# A minibinder against the reductase component of 4-nitrophenol 4-monooxygenase

The starting design was an 83-residue helical minibinder modelled against the reductase component of an actinomycete 4-nitrophenol 4-monooxygenase/4-nitrocatechol 2-monooxygenase. All structures and binding effects described here were computed, and experiments might show otherwise.

Target sequence: MTEQDFRDLMAGVCAPVTVVTAAEGGAPHGSTVSAFASLSLRPPMVSVALDHGSGLLARILTTGRFGVNVLGAEQEELALRFAGRSAGRFDRIRWEYDHGLPRLPDAPGWLVCELTSAVEGGDHRLLLGTVVHARTATAAPPLVYGHRTFGTHSAFTPVA

Starting binder sequence: SDDYDEDFDLDDPEDRALYDALRDMLQDYFGYGDAYALKMQAEDPRTIRRFAGFGKRQGYRPEEDDPFDLLVAFFEDLRRRNQ

A model of the two together, with the target as the first chain:
């Protein structure tokens, strides 16, 4: 199997789109993350995977806390903004501290997490977090990335 | 049948220079990020070629234009095509 074979396969696997955040020394940090999943109900837990070289990873390992902003279908530009270089990304958008973590109030989902463990996963660390606060801000359709583009989810159309 | 890279030729020096500039931009932009699915696709030569073909059609100039604006426009055009 080649790296290109893996890229081709994963291009067809749809993923949720989130902005994971941290706060250190009063400064907000955030990155777009598609490696997000629910993990456990009892207790409520999620997982996020971050690159070993991630500045956000380093902040979360230090603070032991992170936020998850689950993005909505019309937030592609916000997803792209947080997907790369970090300078100034918080300066031009609506955001606020919530439980001491940067929240994007226009995002339909918000989770406040306490870091439980960080597990090695190749070139990434898999962060396991216990959810201590969760809020659904709107009933907007989700933002999904798959087939090399952004999309959303809808139920199958009933057969007429 | 409207593929973004239909008239894009990597043997043409201007097209190659555009491809190289946008490949370098994508690597620089996403290399510090955690958007693994986007990063994985941005390193894909097929994705880079399609993005560069889009840039060529838009008249994108690497030394003068903001590559983030081109990136947003690319995904907006993909969304429109899927409607």
């Amino acid at each position: 199997m080649t790296e290109q074979d893996f890229r081709d396969l994963m291009a067809g696997v749809c993923a949720p789109v989130t902005v994971v955040t941290a706060a250190e020394g009063g400064a907000p940090h955030g990155s777009t993350v598609s490696a997000f999943a629910s993990l456990s109900l009892r207790p409520p837990m999620v997982s996020v995977a971050l690159d070993h070289g991630s500045g956000l990873l380093a902040r979360i390992l230090t603070t032991g806390r992170f936020g998850v902003n689950v993005l909505g279908a019309e937030q592609e530009e916000l997803a792209l903004r947080f997907a790369g270089r970090s300078a100034g990304r918080f300066d031009r958008i609506r955001w606020e501290y919530d439980h001491g973590l940067p929240r994007l109030p226009d995002a339909p989902g918000w989770l406040v997490c306490e870091l439980t463990s960080a597990v090695e996963g190749g070139d990434h660390r898999l962060l396991l977090g216990t959810v201590v606060h969760a809020r659904t801000a709107t009933a907007a359709p989700p933002l999904v990335y798959g087939h090399r583009t952004f999309g959303t989810h809808s139920a199958f159309t009933p057969v007429a | 049948s409207d593929d973004y890279d239909e008239d894009f030729d990597l043997d043409d020096p201007e097209d190659r220079a555009l491809y190289d500039a946008l490949r370098d931009m994508l690597q620089d932009y996403f290399g510090y990020g955690d958007a693994y699915a986007l990063k994985m696709q941005a390193e894909d030569p097929r994705t880079i070629r399609r993005f560069a073909g889009f840039g060529k059609r838009q008249g994108y100039r690497p030394e003068e234009d903001d590559p983030f604006d081109l990136l947003v426009a690319f995904f907006e055009d993909l969304r429109r095509r899927n409607q």

From the binder's first helix, Y29 hydrogen-bonded to the backbone of target L80, R81 and R85. In the following loop, binder D34 bonded to target S31 and S54, while binder A35 paired its backbone with that of target T32. The second helix reached target M10, Y145 and R148, and the fourth lay along the target helix bearing E76, E77 and L80. Each mutant was made from the best design so far and compared with it.

## E43Q + R79Y

With E43Q + R79Y, affinity was predicted to hold about steady. Binder position 43 only grazed target R7 with either side chain. In the fourth helix, R79 gave up its salt bridge to target E76, and the tyrosine rested against target G151 instead, possibly in compensation. Neither mutation was kept.

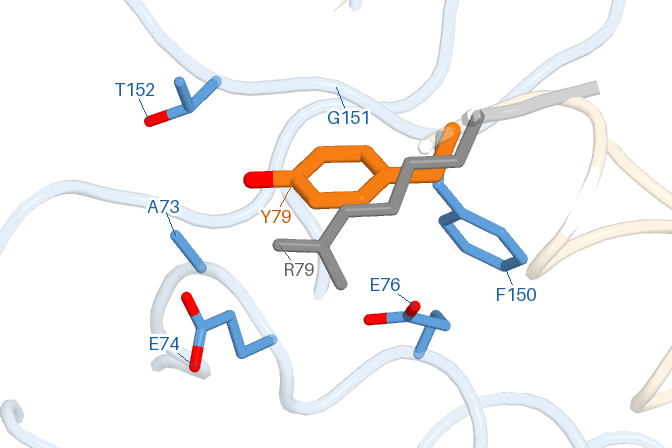
R79Y near target E76 and G151, with the old side chain gray, the new one orange and target residues blue. Each close-up shows one of several predicted models, with close polar atoms joined by dashes; a bond that most other predictions lack is treated as absent in the text.

## Y29L + D34Y

The Y29L + D34Y mutant was predicted to bind far more weakly than the starting design. Neither new side chain could be placed reliably, so no new contacts explained the result. Leucine lacks the ring and hydroxyl of binder Y29, and tyrosine is much bulkier than the aspartate that had met target S31 and S54. Either change could have contributed, and both were discarded.

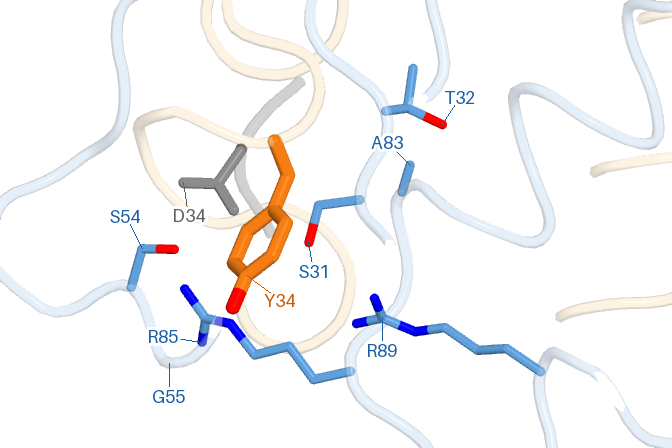
D34Y with target S31, S54, A83 and R85.

## F30V + Q41Y

For F30V + Q41Y, computed binding deteriorated. In the first helix, the smaller valine scarcely reached target A83, against which the phenylalanine had rested. In the second, Y41 still lay against target Y145 and R148 but lacked the glutamine's hydrogen bond to that arginine. The two losses could not be separated, and the pair was dropped.

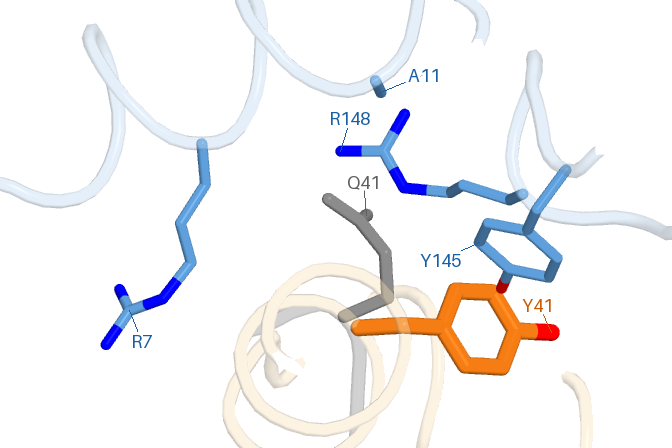
Q41Y beside target Y145 and R148.

## Y29S

When the binder carried Y29S, its predicted affinity fell. Serine only brushed target A83, G84 and R85, without the tyrosine's hydrogen bonds, and binder D28 lost its salt bridge to target R85. This single mutation suggested that a hydroxyl alone was insufficient: the ring probably supplied both packing and the reach to the target backbone. Tyrosine stayed.

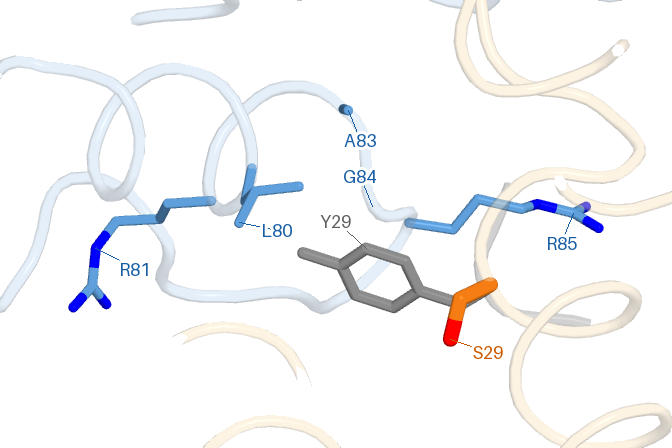
Y29S with target L80, R81, A83, G84 and R85.

## L38F

The L38F mutant was about equal to the starting design in predicted binding. From the second helix, phenylalanine preserved the leucine's contacts with target Y145 and F150 and also reached target A83. The site appeared to accept either hydrophobic side chain without rewarding the larger, and leucine was retained.

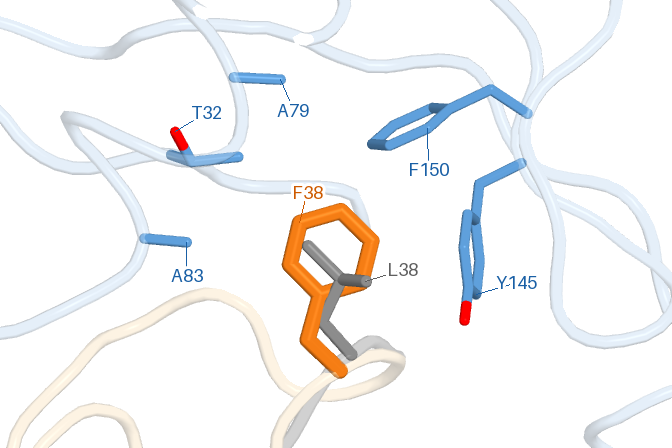
L38F among target A83, Y145 and F150.

## D34V + M40E

With D34V + M40E, modelled binding worsened. Valine, whose side chain cannot hydrogen-bond, left target S31 and S54 for target A83. In the second helix, E40 formed a salt bridge with target R148 but surrendered the methionine's packing against target F6 and M10. The new charge pair apparently could not cover the combined losses, and neither mutation was kept.

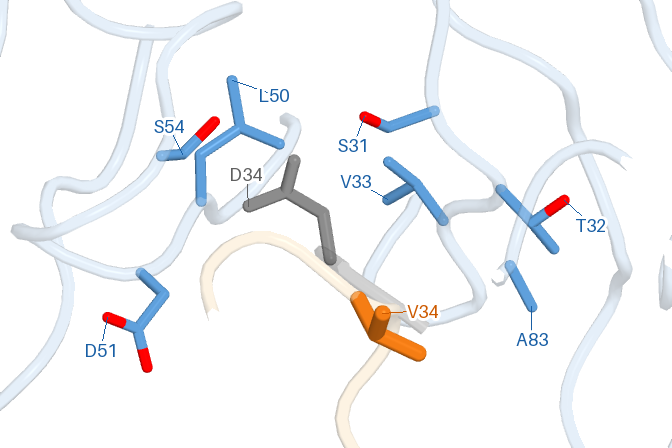
D34V with target S31, L50, S54 and A83.

## D34K + Q41M

Introducing D34K + Q41M lowered the expected affinity. Lysine lost the aspartate's hydrogen bonds and lay against target A83, near the like charge of target R89. Methionine at binder position 41 lost the bond to target R148 and merely skimmed target Y145. Both sites had thus shed polar contacts, a plausible cause of the decline, and the mutant was set aside.

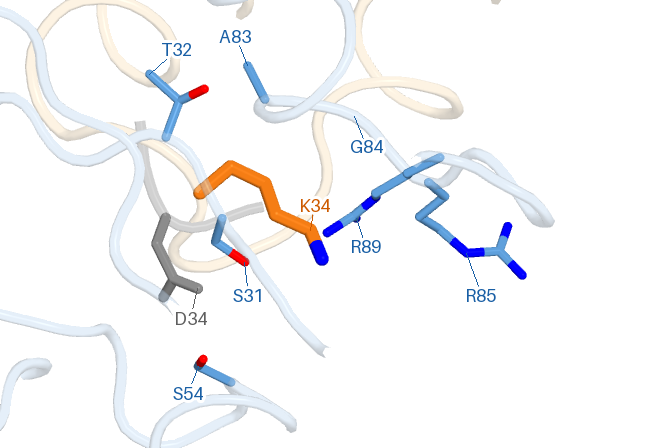
D34K with target S31, S54, A83 and R89.

## D28W + D34Q

The D28W + D34Q mutant was a weaker predicted binder than the starting design. In the first helix, tryptophan replaced a salt bridge to target R85 with simple packing. Glutamine stayed in the site of binder D34 and still bonded to the backbone of target D51, but no longer to target S31 or S54. Filling that site may not have been enough, although the lost salt bridge could also have mattered. Both aspartates remained.

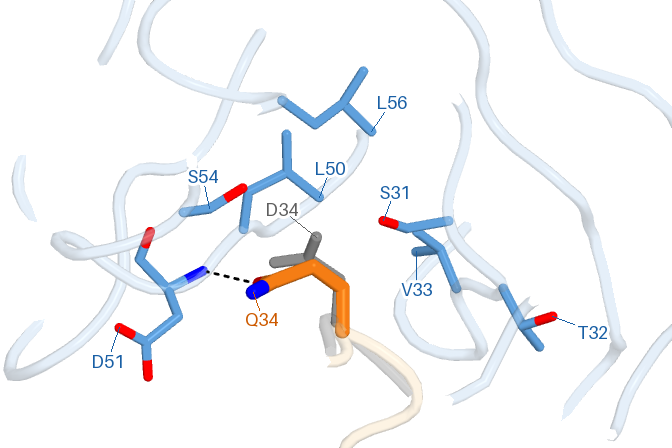
D34Q among target S31, L50, D51 and S54.

## Y32E

With Y32E, predicted binding improved. The tyrosine, in the binder's first helix, had hardly met target R85, whereas glutamate settled against it. An acidic side chain should suit an arginine's surroundings, though no salt bridge was seen. Elsewhere, binder D44 gained contact with target R7, and binder D34 lost its bond to the backbone of target D51. This mutant became the best design so far, and Y32E was carried forward.

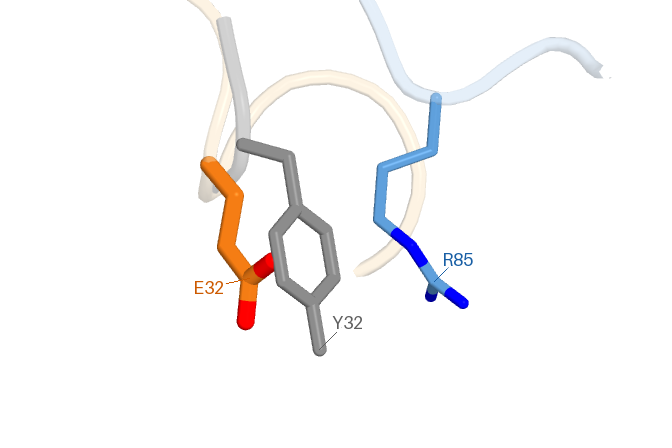
Y32E beside target R85.

## R46E + L78M

Adding R46E + L78M left the computed affinity about level. In the third helix, reversing the charge removed both a salt bridge to target D8 and a like-charge approach to target R148, leaving no lasting contact. Those effects may have cancelled. In the fourth helix, methionine met target T149 more fully than leucine had. Neither mutation was adopted.

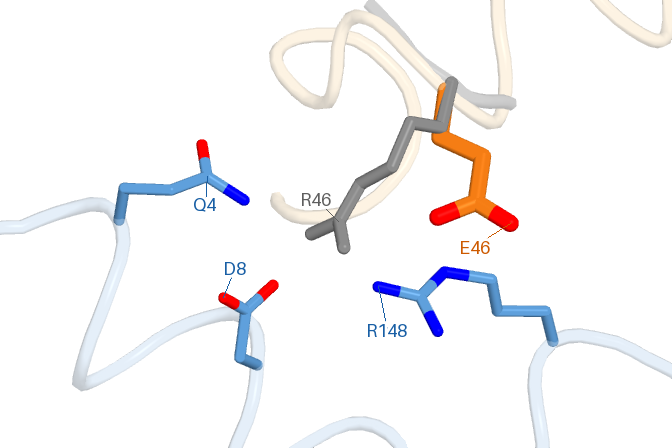
R46E with target Q4, D8 and R148.

## D34E + T47I

The D34E + T47I mutant was predicted to bind more weakly than the Y32E design. Glutamate kept the charge and bonded to target S54 and the backbone of target D51, but not to target S31. In the third helix, isoleucine pressed against target R148, while binder M40 and Q41 lost hydrogen bonds they had been making to target R7. Either the longer acid or the isoleucine might have unsettled the second helix. Both were dropped.

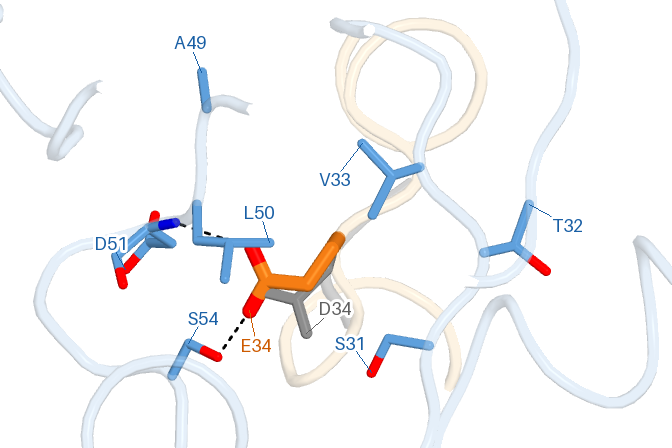
D34E among target S31, L50, D51 and S54.

## L38F in the Y32E design

For L38F on this background, modelled binding held roughly steady. Phenylalanine added target T32 and A83 to the leucine's partners, target Y145 and F150, and binder F68 gained contact with target E77. As before, broader contact brought no clear benefit, and leucine stayed.

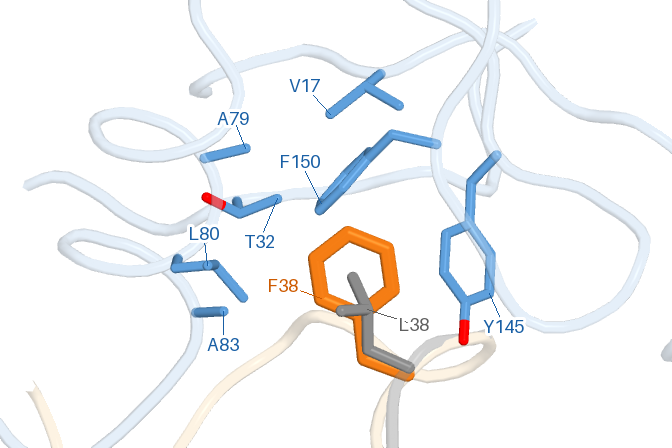
L38F with target T32, A83, Y145 and F150.

## A37G + Q41Y

When the binder carried A37G + Q41Y, its expected affinity fell. Glycine removed the methyl group that had rested on target Y145 and may also have loosened the second helix. Tyrosine still touched target R148 but lost the glutamine's hydrogen bonds to it and to the backbone of target R7. Neighbouring contacts with target Q4 and M10 went too, although binder K39 gained a salt bridge to target D51. The pair was rejected.

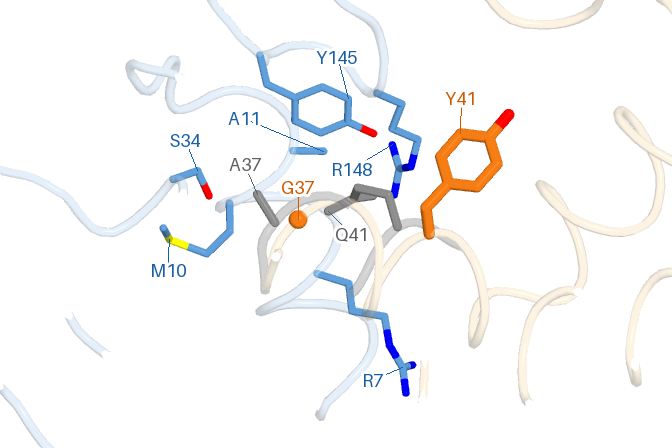
A37G and Q41Y with target R7, S34, Y145 and R148.

## Q41R + E76R

The Q41R + E76R mutant was a far weaker predicted binder than the best design so far. In the fourth helix, R76 turned a like-charge approach to target E77 into a salt bridge. Binder R41 bonded to the backbone of target M10 in place of the glutamine's partners, and binder D44 lost contact with target Q4 and R7. A positive charge beside target R148 may have been costly, but the contacts did not fully explain so large a drop. Neither mutation was kept.

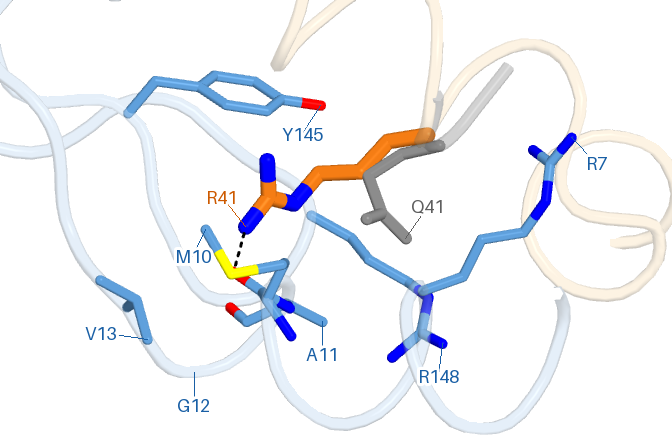
Q41R among target R7, M10, Y145 and R148.

## F30L + A35M

With F30L + A35M, computed binding improved over the Y32E design. Leucine maintained the packing against target A83 that valine had largely lost. In the loop, methionine kept the backbone pairing with target T32 and left target A83 to reach target S34, Y145 and F150, while binder L38 lost contact with that phenylalanine. A flexible, nonpolar chain against aromatic rings was a plausible source of the gain, but neither mutation was tested alone. Both were carried forward.

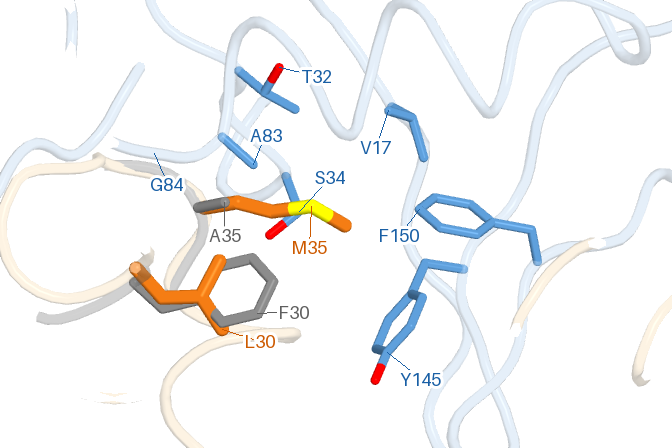
F30L and A35M with target T32, S34, A83, Y145 and F150.

## Q41Y + L71W

Introducing Q41Y + L71W sharply lowered the predicted affinity. Tyrosine again lacked the glutamine's hydrogen bonds to target R7 and R148. In the fourth helix, tryptophan made only glancing contact with target L80, where leucine had packed. Binder E32 found new bonds to target S86 and R89, but binder Y29, L30 and A37 all lost contacts, suggesting a wider shift in fit. The mutant was discarded.

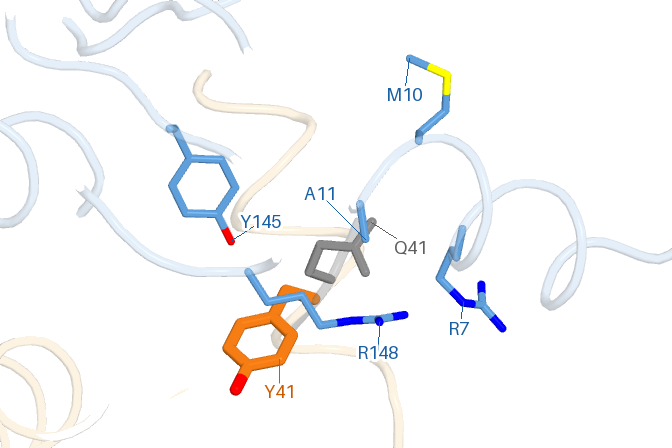
Q41Y with target R7, A11, Y145 and R148.

## Y29E + V72R

The Y29E + V72R mutant was predicted to bind far more weakly than the best design so far. Both new residues formed salt bridges, binder E29 with target R85 and binder R72, in the fourth helix, with target E77. However, the tyrosine's hydrogen bonds to the target backbone disappeared, and binder L30 and A37 lost contacts with target A83 and S34, respectively. Charge pairing apparently could not replace that fit, and neither mutation was kept.

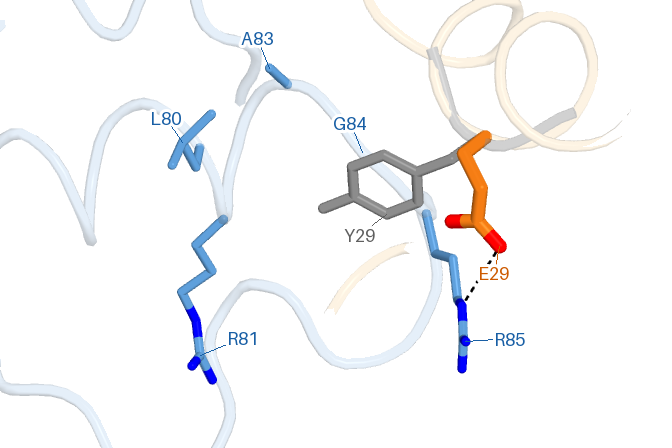
Y29E with target L80, R81, G84 and R85.

## F30L + Y32E + A35M

The best design overall carried F30L + Y32E + A35M. It was predicted to bind far better than the starting design, and its interface was modelled with confidence.

Final binder sequence: SDDYDEDFDLDDPEDRALYDALRDMLQDYLGEGDMYALKMQAEDPRTIRRFAGFGKRQGYRPEEDDPFDLLVAFFEDLRRRNQ

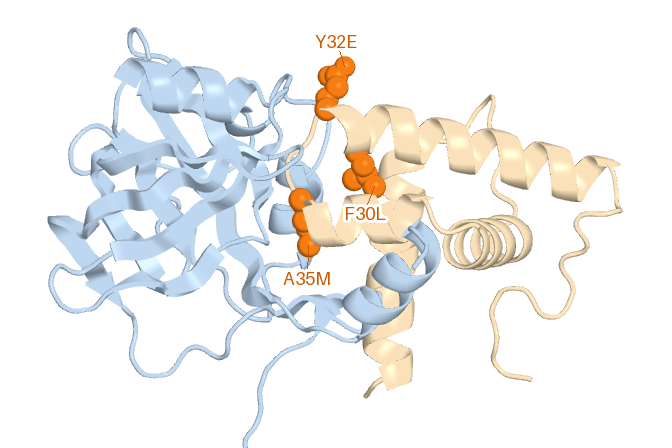
The whole final complex, with the target pale blue, the binder pale orange and the side chains from F30L, Y32E and A35M as orange spheres.

## What the predictions favored

The predictions favored an interface built around the end of the binder's first helix, the following loop and the second helix. The clearest evidence, from single mutations, supported tyrosine at binder position 29, reaching the target backbone, and glutamate at 32, beside target R85. Leucine at 30 and methionine at 35 were favored as a pair, covering target A83, Y145 and F150. A short acid at binder position 34 and a hydrogen-bonding glutamine at 41 also appeared important: every mutant replacing either fared worse, although each carried a second mutation.

Binder position 38 accepted leucine or phenylalanine, and the paired changes at 43 and 79 and at 46 and 78 made little difference. The changes to avoid were those that gave up the hydrogen bonds of binder Y29, D34 or Q41. In these models, neither larger side chains nor new salt bridges made up for their loss.